The surface this binder covers is a patch of beta strands and neighbouring loops on the transport-associated OB type 2 domain-containing protein from Rhizobium sp. The binder, a 69-residue miniprotein, meets it with an N-terminal loop and two helices. Every structure and effect on binding here is a computed best guess, not a measurement.

Target sequence, possibly one domain of the protein: MNFLPATIIATADGTVTLALTSQPQTTLTLPLNANVAIGQKVSLGLRPEHFLSEGEGEAQLPVEVDVTENLGSTSFLYARLPGGEALIAEQRQRSIGTRPTAVTLGISARQCLLFDDAGVRLR

Starting binder: GNSSVMSPAELVKFFMKAISESVKNIAKYLKKGDGEKNKKYIKRNLDNIRKFLKLAKEAAQAALDEADQ

The two are predicted to dock like this:
């Protein structure tokens, strides 16, 4: 599970909108019944296997790839956000012979979990 | 914790940082020039600037209201 620091930037009936703390341009709106405040620091949880291809999902996450580990039909990207936070993304092999150092990953709100600053699941 | 929530003033700084980074991204993609992918990213960053400017204005008003108390 990747944990990405995020800040609540809007609330509406039954939803919240967050921005990643180190990359505020990456925003995501997801359902949430728990009470949160604008400016509240939270943690966005996302499993490596749930990242999408560029252009897919509700949000786009540019990352810098440090290492690619190929395991046959599956690859793992060991990457960093612009703020230096580490993440791991699983990728099905699509472009053999290409090893980009910058990749944009798609994020689906349905695949994300939200945690408070104490690590307690919000929902 | 008590520091778990950004103040209105901290939010102004956060949103201004977001705008600054969006401008840097646009400049970067204009320098690369030429693909539909680069145009898409430029448009996304322009849209983000609009959103964050609105949010920065709202946070600045909240900071002003807080100072009047």
């Amino acid at each position: 599970m990747n944990f990405l620091p995020a800040t609540i930037i809007a609330t509406a009936d039954g939803t919240v909108t967050l921005a990643l703390t180190s990359q505020p341009q990456t925003t995501l709106t997801l359902p949430l019944n728990a009470n949160v405040a604008i400016g509240q620091k939270v943690s966005l949880g996302l499993r490596p296997e749930h990242f999408l291809s560029e252009g897919e999902g509700e949000a786009q996450l540019p990352v810098e790839v440090d290492v690619t580990e190929n395991l046959g039909s599956t690859s793992f990207l060991y990457a960093r956000l612009p703020g230096g936070e580490a993440l791991i993304a699983e990728q099905r092999q699509r472009s053999i012979g290409t090893r980009p150092t910058a990749v944009t990953l798609g994020i689906s709100a349905r695949q994300c979990l939200l945690f408070d600053d104490a690590g307690v699941r919000l929902r | 914790g008590n520091s778990s929530v950004m103040s209105p003033a901290e939010l102004v700084k956060f949103f201004m940082k977001a705008i600054s980074e969006s401008v840097k991204n646009i400049a970067k993609y204009l320098k690369k020039g030429d693909g539909e992918k680069n145009k898409k990213y430029i448009k996304r960053n322009l849209d983000n600037i609009r959103k964050f400017l609105k949010l920065a204005k709202e946070a600045a008003q909240a900071a002003l209201d807080e100072a009047d108390q």

Each step makes one or more swaps in the working design, the best binder so far, and is judged against it.

Might the p.Met6Pro/p.Tyr41Leu variant be expected to bind the target more poorly? Yes, far poorer binding is expected, and no reliable complex emerges. In the binder's loop, Met6 rests against target Thr7, Gly39 and Lys41 and forms a backbone hydrogen bond with Gly39. On helix 2, Tyr41 hydrogen-bonds to target Glu54. Proline lacks a backbone NH and leucine lacks a hydroxyl, so either could be at fault.

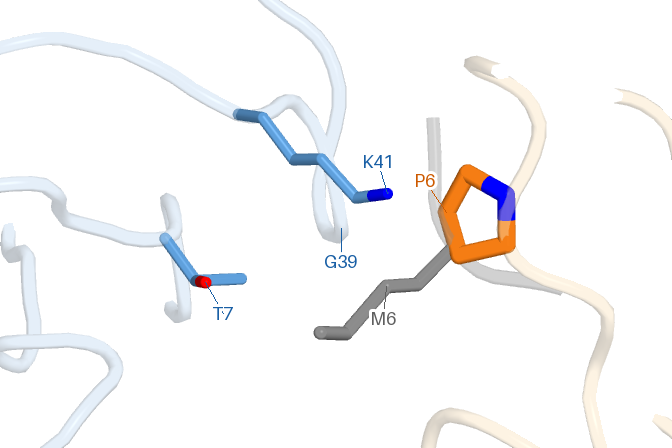
The p.Met6Pro swap laid onto the earlier pose by target Thr7, Gly39 and Lys41, with the old side chain gray, the new one orange and target residues blue. Dashes in these pictures mark polar contacts in a single prediction; a bond that most other predictions lack is treated as absent in the text.

After p.Met6Gly/p.Phe15Trp, does the binder bind more or less avidly? Much less avidly, the prediction suggests, with no dependable pose. Glycine removes Met6's packing and loosens the loop, while tryptophan may be too bulky where Phe15, on helix 1, meets target Ile9. The effects cannot be separated.

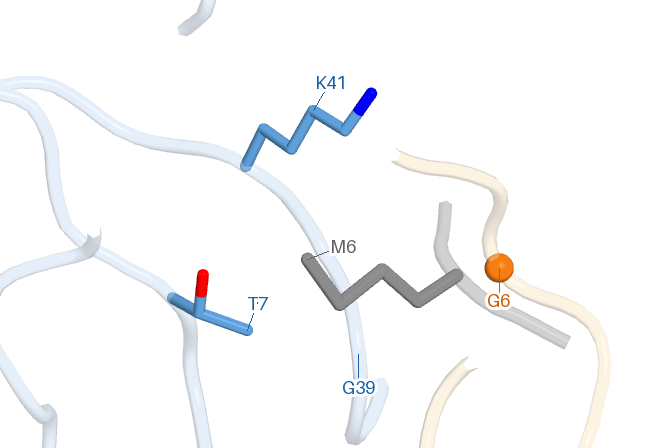
The p.Met6Gly swap laid onto the earlier pose by target Thr7, Gly39 and Lys41.

Does p.Asn25Gln show enhanced predicted affinity over the working design? Yes, enhanced, and the swap is kept. Binder Asn25, on helix 1, only grazes target Gln25, and the glutamine has no lasting contact, so the interface offers no explanation. Glutamine's greater liking for helices may help.

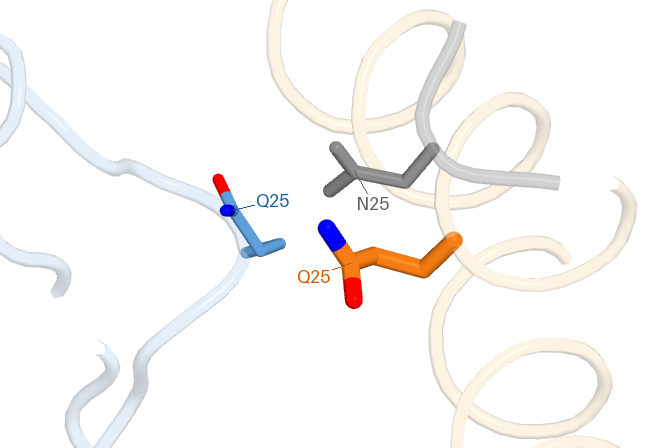
The p.Asn25Gln swap near target Gln25.

Might p.Ala18Val/p.Lys37Arg be expected to bind more poorly? Yes, it should bind much more poorly, and its placement becomes uncertain. Ala18 on helix 1 lies against target Pro24, where branched valine may not fit. Lys37 on helix 2 forms a salt bridge with target Glu54. Arginine preserves that charge, making valine the likelier, though unproven, cause.

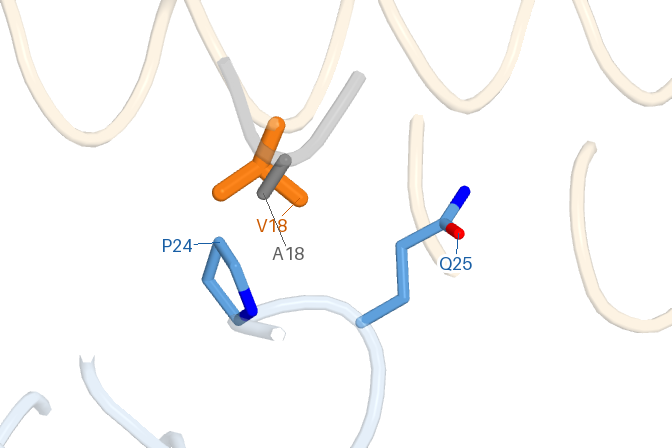
The p.Ala18Val swap beside target Pro24 and Gln25.

After p.Lys17Ile, is binding more or less avid? Less avid, according to the model. Both side chains at this helix 1 position touch target Pro24, and binder Phe14 even gains contact with target Ile9, so the contacts leave the decline unexplained. A long, flexible side chain with a polar tip may suit this spot better.

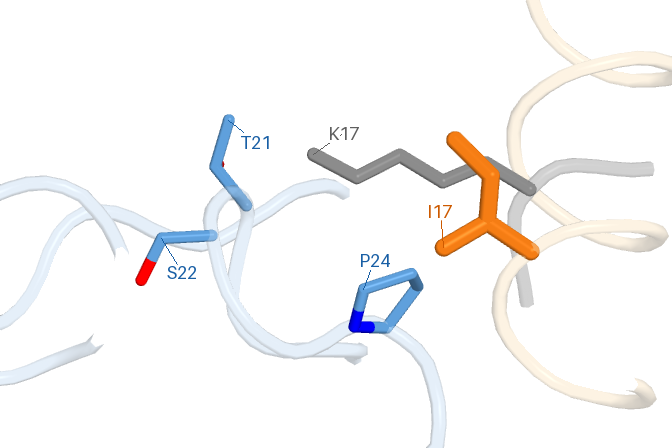
The p.Lys17Ile swap beside target Thr21, Ser22 and Pro24.

Does p.Ala18Gly/p.Tyr41Leu improve computed affinity over the working design? Yes, greatly, and both swaps carry forward. Gly18 only brushes target Pro24 and Gln25. Leu41 gives up the tyrosine's hold on target Glu54 and settles against target Gly55 and Gln60. Binder Lys28 now forms a salt bridge with Glu54 and a hydrogen bond to target Thr104, while binder Lys17 bonds to the backbone of target Ser22. Smaller side chains may let the helices seat better, although this step cannot divide the credit. It does point to proline as the likelier problem when Leu41 was paired with Pro6.

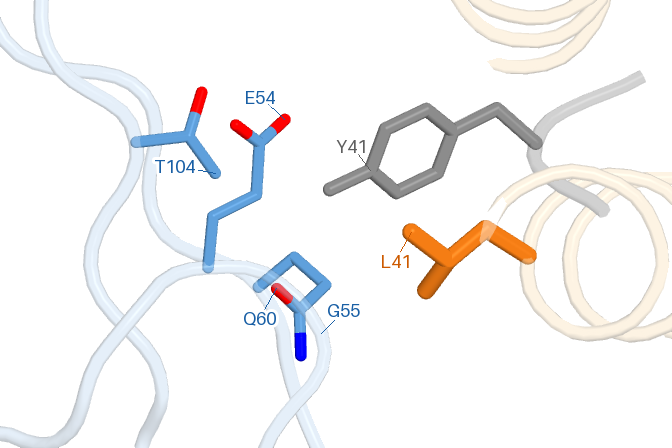
The p.Tyr41Leu swap among target Glu54, Gly55, Gln60 and Thr104.

Might p.Ser4Asn be expected to weaken binding? No; binding should be similar, and the swap is set aside. Either residue at this loop position makes a backbone hydrogen bond with target Lys41. Asparagine also touches and hydrogen-bonds to target Asp117, but an exposed polar bond may do little more than replace one with water.

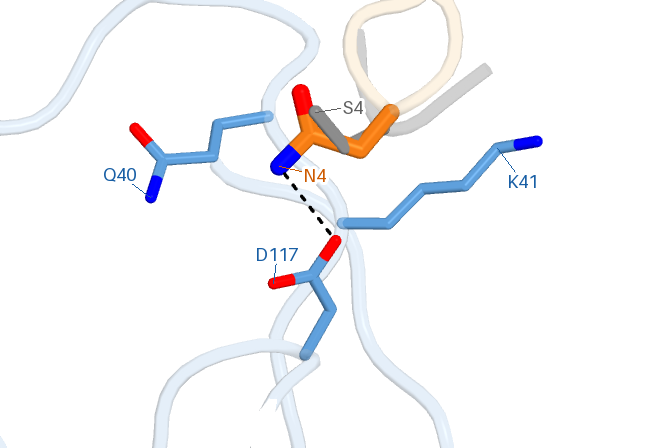
The p.Ser4Asn swap near target Gln40, Lys41 and Asp117.

After p.Glu21Met/p.Lys40Arg, does the binder hold on more or less avidly? Apparently neither; modelled binding looks unchanged, so the working design stands. On helix 1, Met21 keeps the glutamate's contact with target Gln25 and adds target Gln23. On helix 2, Arg40 bonds to the backbone of target Gly55 just as lysine does. The salt bridge to target Glu54 passes from binder Lys28 to Lys37, perhaps an even trade.

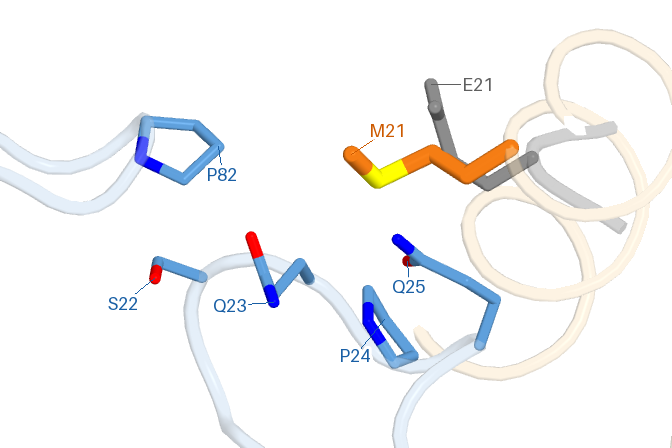
The p.Glu21Met swap beside target Gln23, Pro24 and Gln25.

Does p.Ser4Val/p.Asn48Tyr show enhanced predicted affinity? No, it is greatly diminished. Val4 retains the backbone bond to target Lys41 but puts a nonpolar group against charged target Asp117. On helix 2, Asn48 hydrogen-bonds to the backbone of target Gln25, whereas bulky tyrosine merely leans on that residue. Either mismatch could be costly.

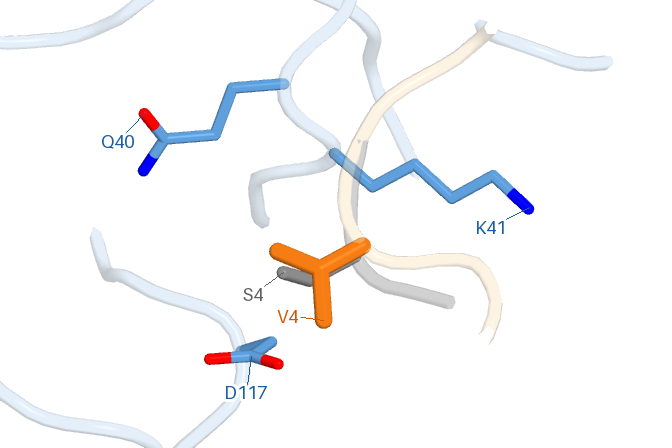
The p.Ser4Val swap near target Gln40, Lys41 and Asp117.

Might p.Ser4Asn/p.Lys51Met be expected to bind more poorly? No; it should bind better, and both swaps join the working design. Asn4 again reaches target Asp117. Lys51 on helix 2 has no stable partner, but methionine packs against target Ile9, as binder Phe15 and Leu55 do. Since Asn4 alone changed little, the gain probably comes from this added hydrophobic cover.

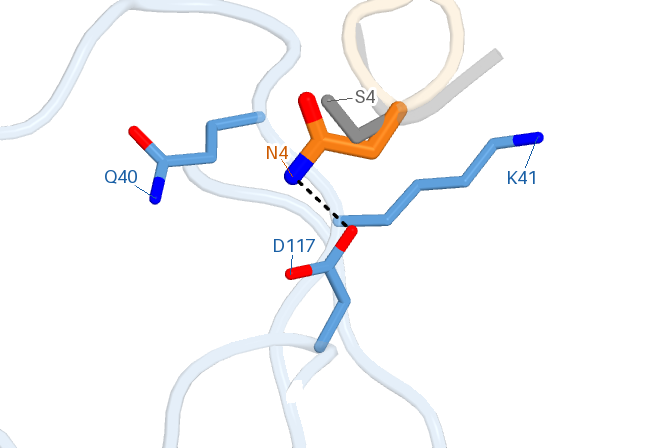
The p.Ser4Asn swap with target Gln40, Lys41 and Asp117.

After p.Lys17Arg/p.Ser22Thr, is the target bound more or less avidly? Less avidly, the model suggests. Arg17 keeps the lysine's contacts and adds a hydrogen bond to the backbone of target Thr21. Binder Thr22, on helix 1, skims target Gln25 as the serine does. However, binder Lys28 and Tyr29 lose their bonds to target Glu54, and binder Asn48 loses its bond to target Gln25. These losses may outweigh the gains.

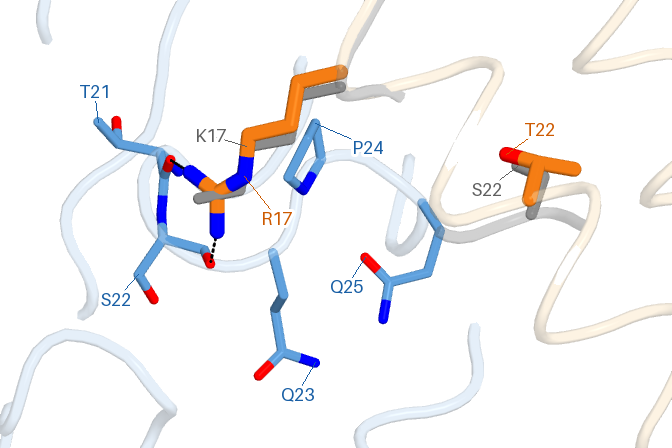
The p.Lys17Arg/p.Ser22Thr swaps along the target loop from Thr21 to Gln25.

Does p.Met6Leu/p.Phe14Tyr raise computed affinity above the working design? No, it falls sharply, and the binder finds no convincing pose. Phe14 on helix 1 nestles among target Thr7, Ala19, Thr21 and Pro24, which may leave no room for a hydroxyl. Leucine is hydrophobic like Met6, but its branching may fit poorly against target Thr7 and Gly39. Neither swap is tested alone.

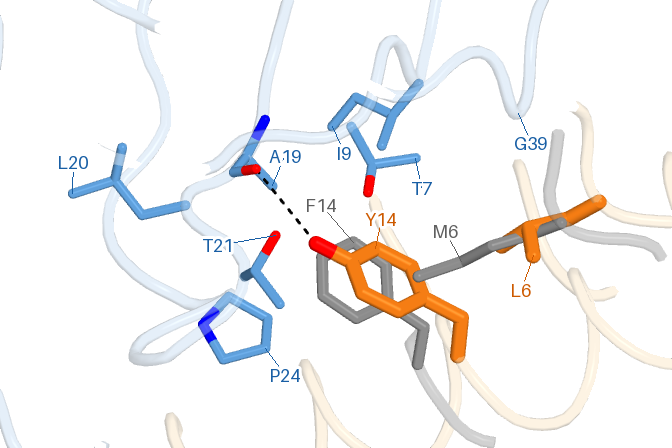
The p.Met6Leu/p.Phe14Tyr swaps near target Thr7, Ala19, Thr21, Pro24 and Gly39.

Might p.Met6Asn/p.Phe14Gln be expected to bind more poorly? Yes, much poorer binding is expected. Neither polar replacement keeps a steady contact, and the binder shifts, pulling its Asn4 away from target Asp117 and its Val5 from target Gln40. Amides prefer water, so they probably cannot anchor the binder as the hydrophobic pair does.

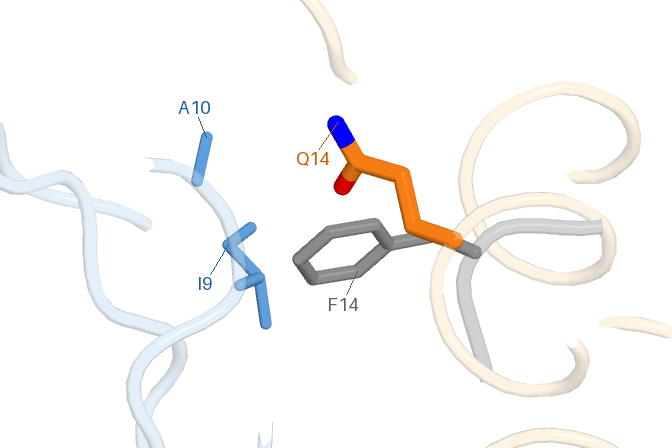
The p.Phe14Gln swap near target Ile9 and Ala10, with the old binder laid onto the new pose.

After p.Glu21Met on its own, is binding more or less avid? Apparently neither; the prediction hardly moves, and Glu21 stays. Methionine again touches target Gln23 as well as Gln25, while binder Asn48 loses a hydrogen bond to target Thr27. These polar target residues probably offer little reward for a hydrophobic neighbour.

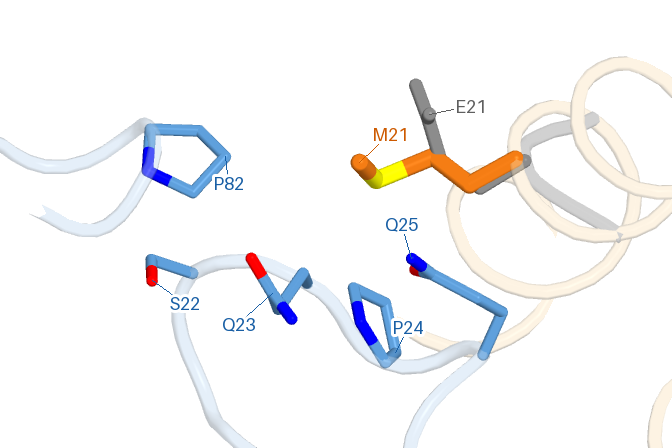
The p.Glu21Met swap with target Ser22, Gln23, Pro24 and Gln25.

Does p.Asn4Ser/p.Leu41Tyr show enhanced modelled affinity? No, it is much diminished. Ser4 lets go of target Asp117. Binder Tyr41 hydrogen-bonds to target Glu54 and the Gly55 backbone, but binder Lys28 loses target Glu54 and Thr104, and binder Lys17 loses target Ser22. Serine and asparagine performed alike earlier, so tyrosine is the likely cause. It may crowd Lys28 out, which would explain why leucine does better with fewer bonds of its own.

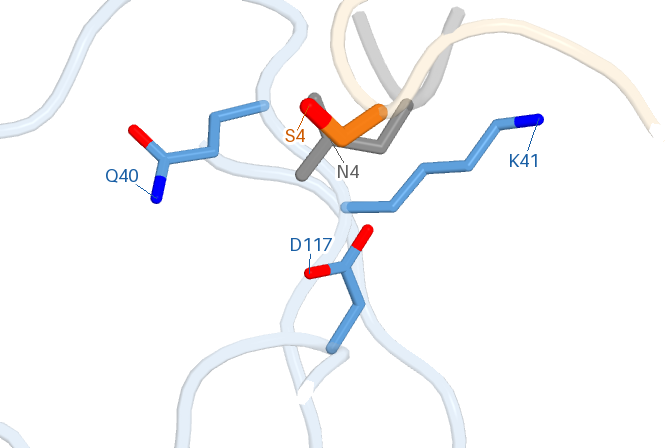
The p.Asn4Ser swap near target Gln40, Lys41 and Asp117.

Might p.Leu11Phe/p.Gly18Asp be expected to weaken binding? Yes, severely, and no trustworthy complex is predicted. Leu11 on helix 1 lies against target Gly39, where a ring may be too large. Aspartate brings bulk and charge to the spot where Gly18 passes target Pro24. That fits the poor result with Val18, though both came with another swap.

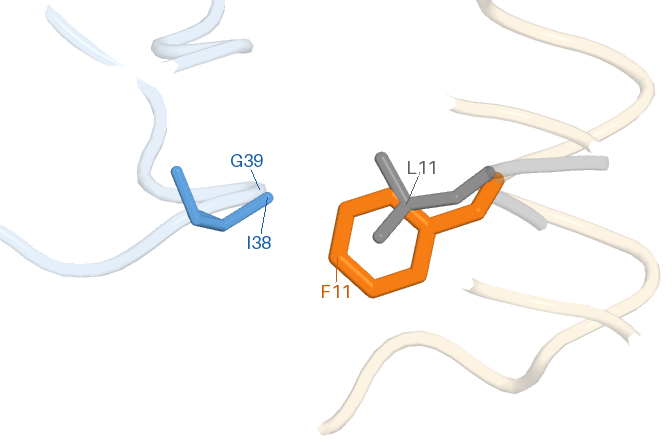
The p.Leu11Phe swap laid onto the earlier pose by target Ile38 and Gly39.

After p.Ser22Gln/p.Arg44Ala, does the binder bind more or less avidly? Far less avidly, by prediction. Binder Gln22 presses on target Gln25, which serine scarcely reaches. On helix 2, Arg44 bonds to the backbone of target Gly57 and Glu58, and alanine loses that grip. Binder Lys17 and Lys28 also lose their bonds to the target. Crowding at position 22, the missing arginine or both could be responsible.

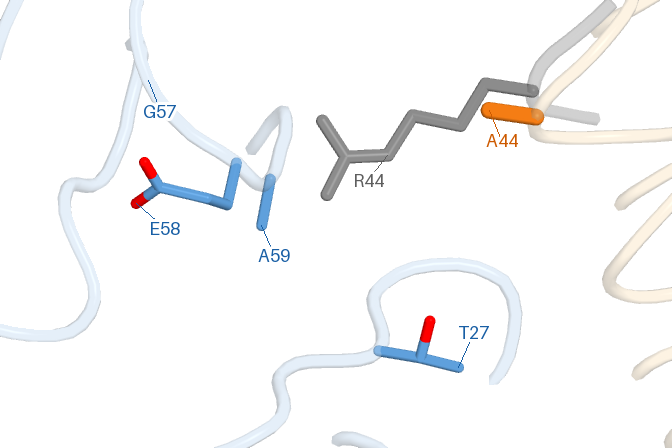
The p.Arg44Ala swap near target Gly57, Glu58 and Ala59.

Does p.Lys37Val/p.Asn48Lys enhance predicted affinity over the working design? No, it is comparable, and neither swap is kept. Val37 largely withdraws from target Gly55. Lys48 loses the asparagine's bond to target Thr27 but keeps the one to the backbone of target Gln25. Tyr48 lacked that backbone bond, so it may be the more valuable one.

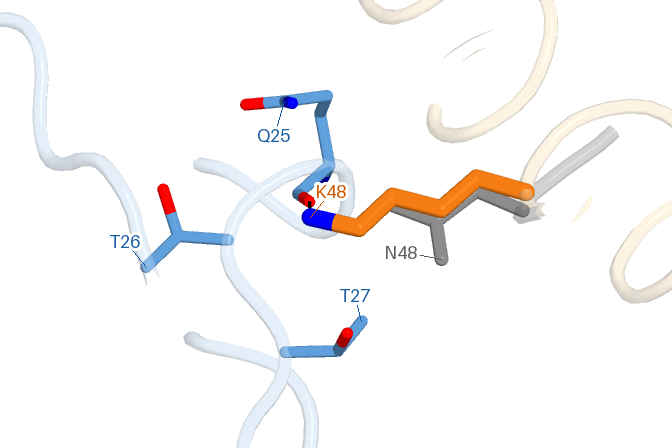
The p.Asn48Lys swap beside target Gln25, Thr26 and Thr27.

Might p.Ala27Val/p.Arg44Ile be expected to bind more poorly? No; binding should be similar, and the working design stays. Binder position 27, on helix 1, has no steady target contact either way. Ile44 loses the arginine's contacts, while binder Lys37 gains a salt bridge to target Glu54. Arg44's bonds thus seem dispensable here, which shifts suspicion for the earlier drop toward Gln22, though alanine and isoleucine need not behave alike.

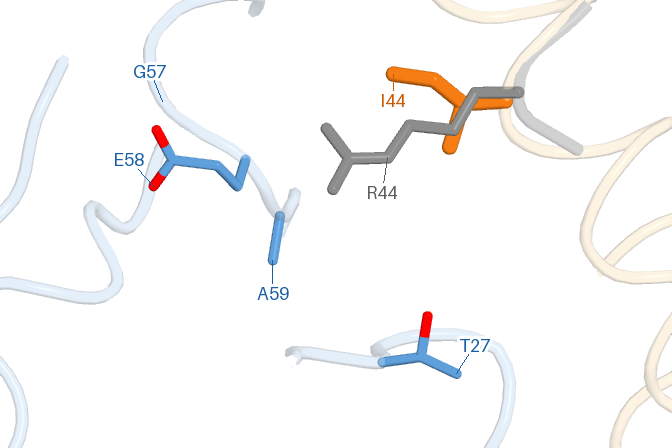
The p.Arg44Ile swap near target Gly57, Glu58 and Ala59.

The best design overall carries p.Ser4Asn/p.Ala18Gly/p.Asn25Gln/p.Tyr41Leu/p.Lys51Met. It is predicted to bind far better than the starting binder, with a confidently modelled interface.

Its sequence: GNSNVMSPAELVKFFMKGISESVKQIAKYLKKGDGEKNKKLIKRNLDNIRMFLKLAKEAAQAALDEADQ

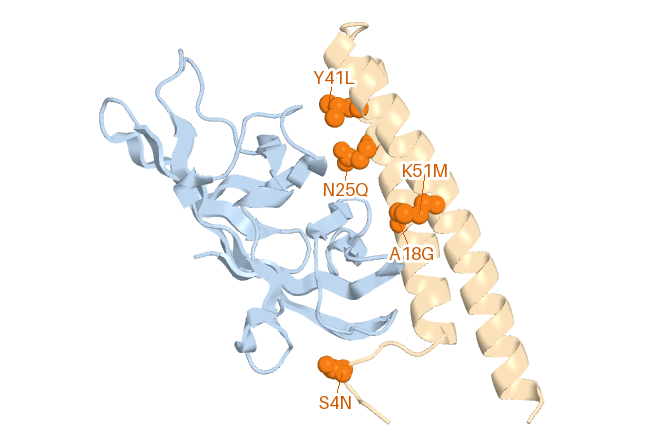
The whole final complex, with the target pale blue, the binder pale orange and the side chains that differ from the start as orange spheres.

For this target, the predictions favor a closely fitted hydrophobic centre. Binder Met6 and Leu11 lie against target Gly39, Phe14 sits among target Thr7, Ala19, Thr21 and Pro24, and Phe15, Met51 and Leu55 cover target Ile9. Replacements at binder positions 6, 11, 14 and 15 all fared badly, though always in paired swaps. The binder's loop also keeps backbone bonds to target Gly39 and Lys41.

Around that centre, the predictions favor very small residues at binder positions 18 and 22, facing target Pro24 and Gln25, with lysine at 17 and a hydrogen-bonding side chain at 48 to reach the same loop's backbone. Glutamine is preferred to asparagine at binder position 25, perhaps for the helix's sake. Leucine at binder position 41 appears to leave target Glu54 open to binder Lys28, Tyr29 and Lys32, while binder positions 21, 37, 40 and 44 look more forgiving. The things to avoid are bulk beside the target's Pro24 loop, polar groups in the hydrophobic centre, and new bonds that come at the expense of those around target Glu54.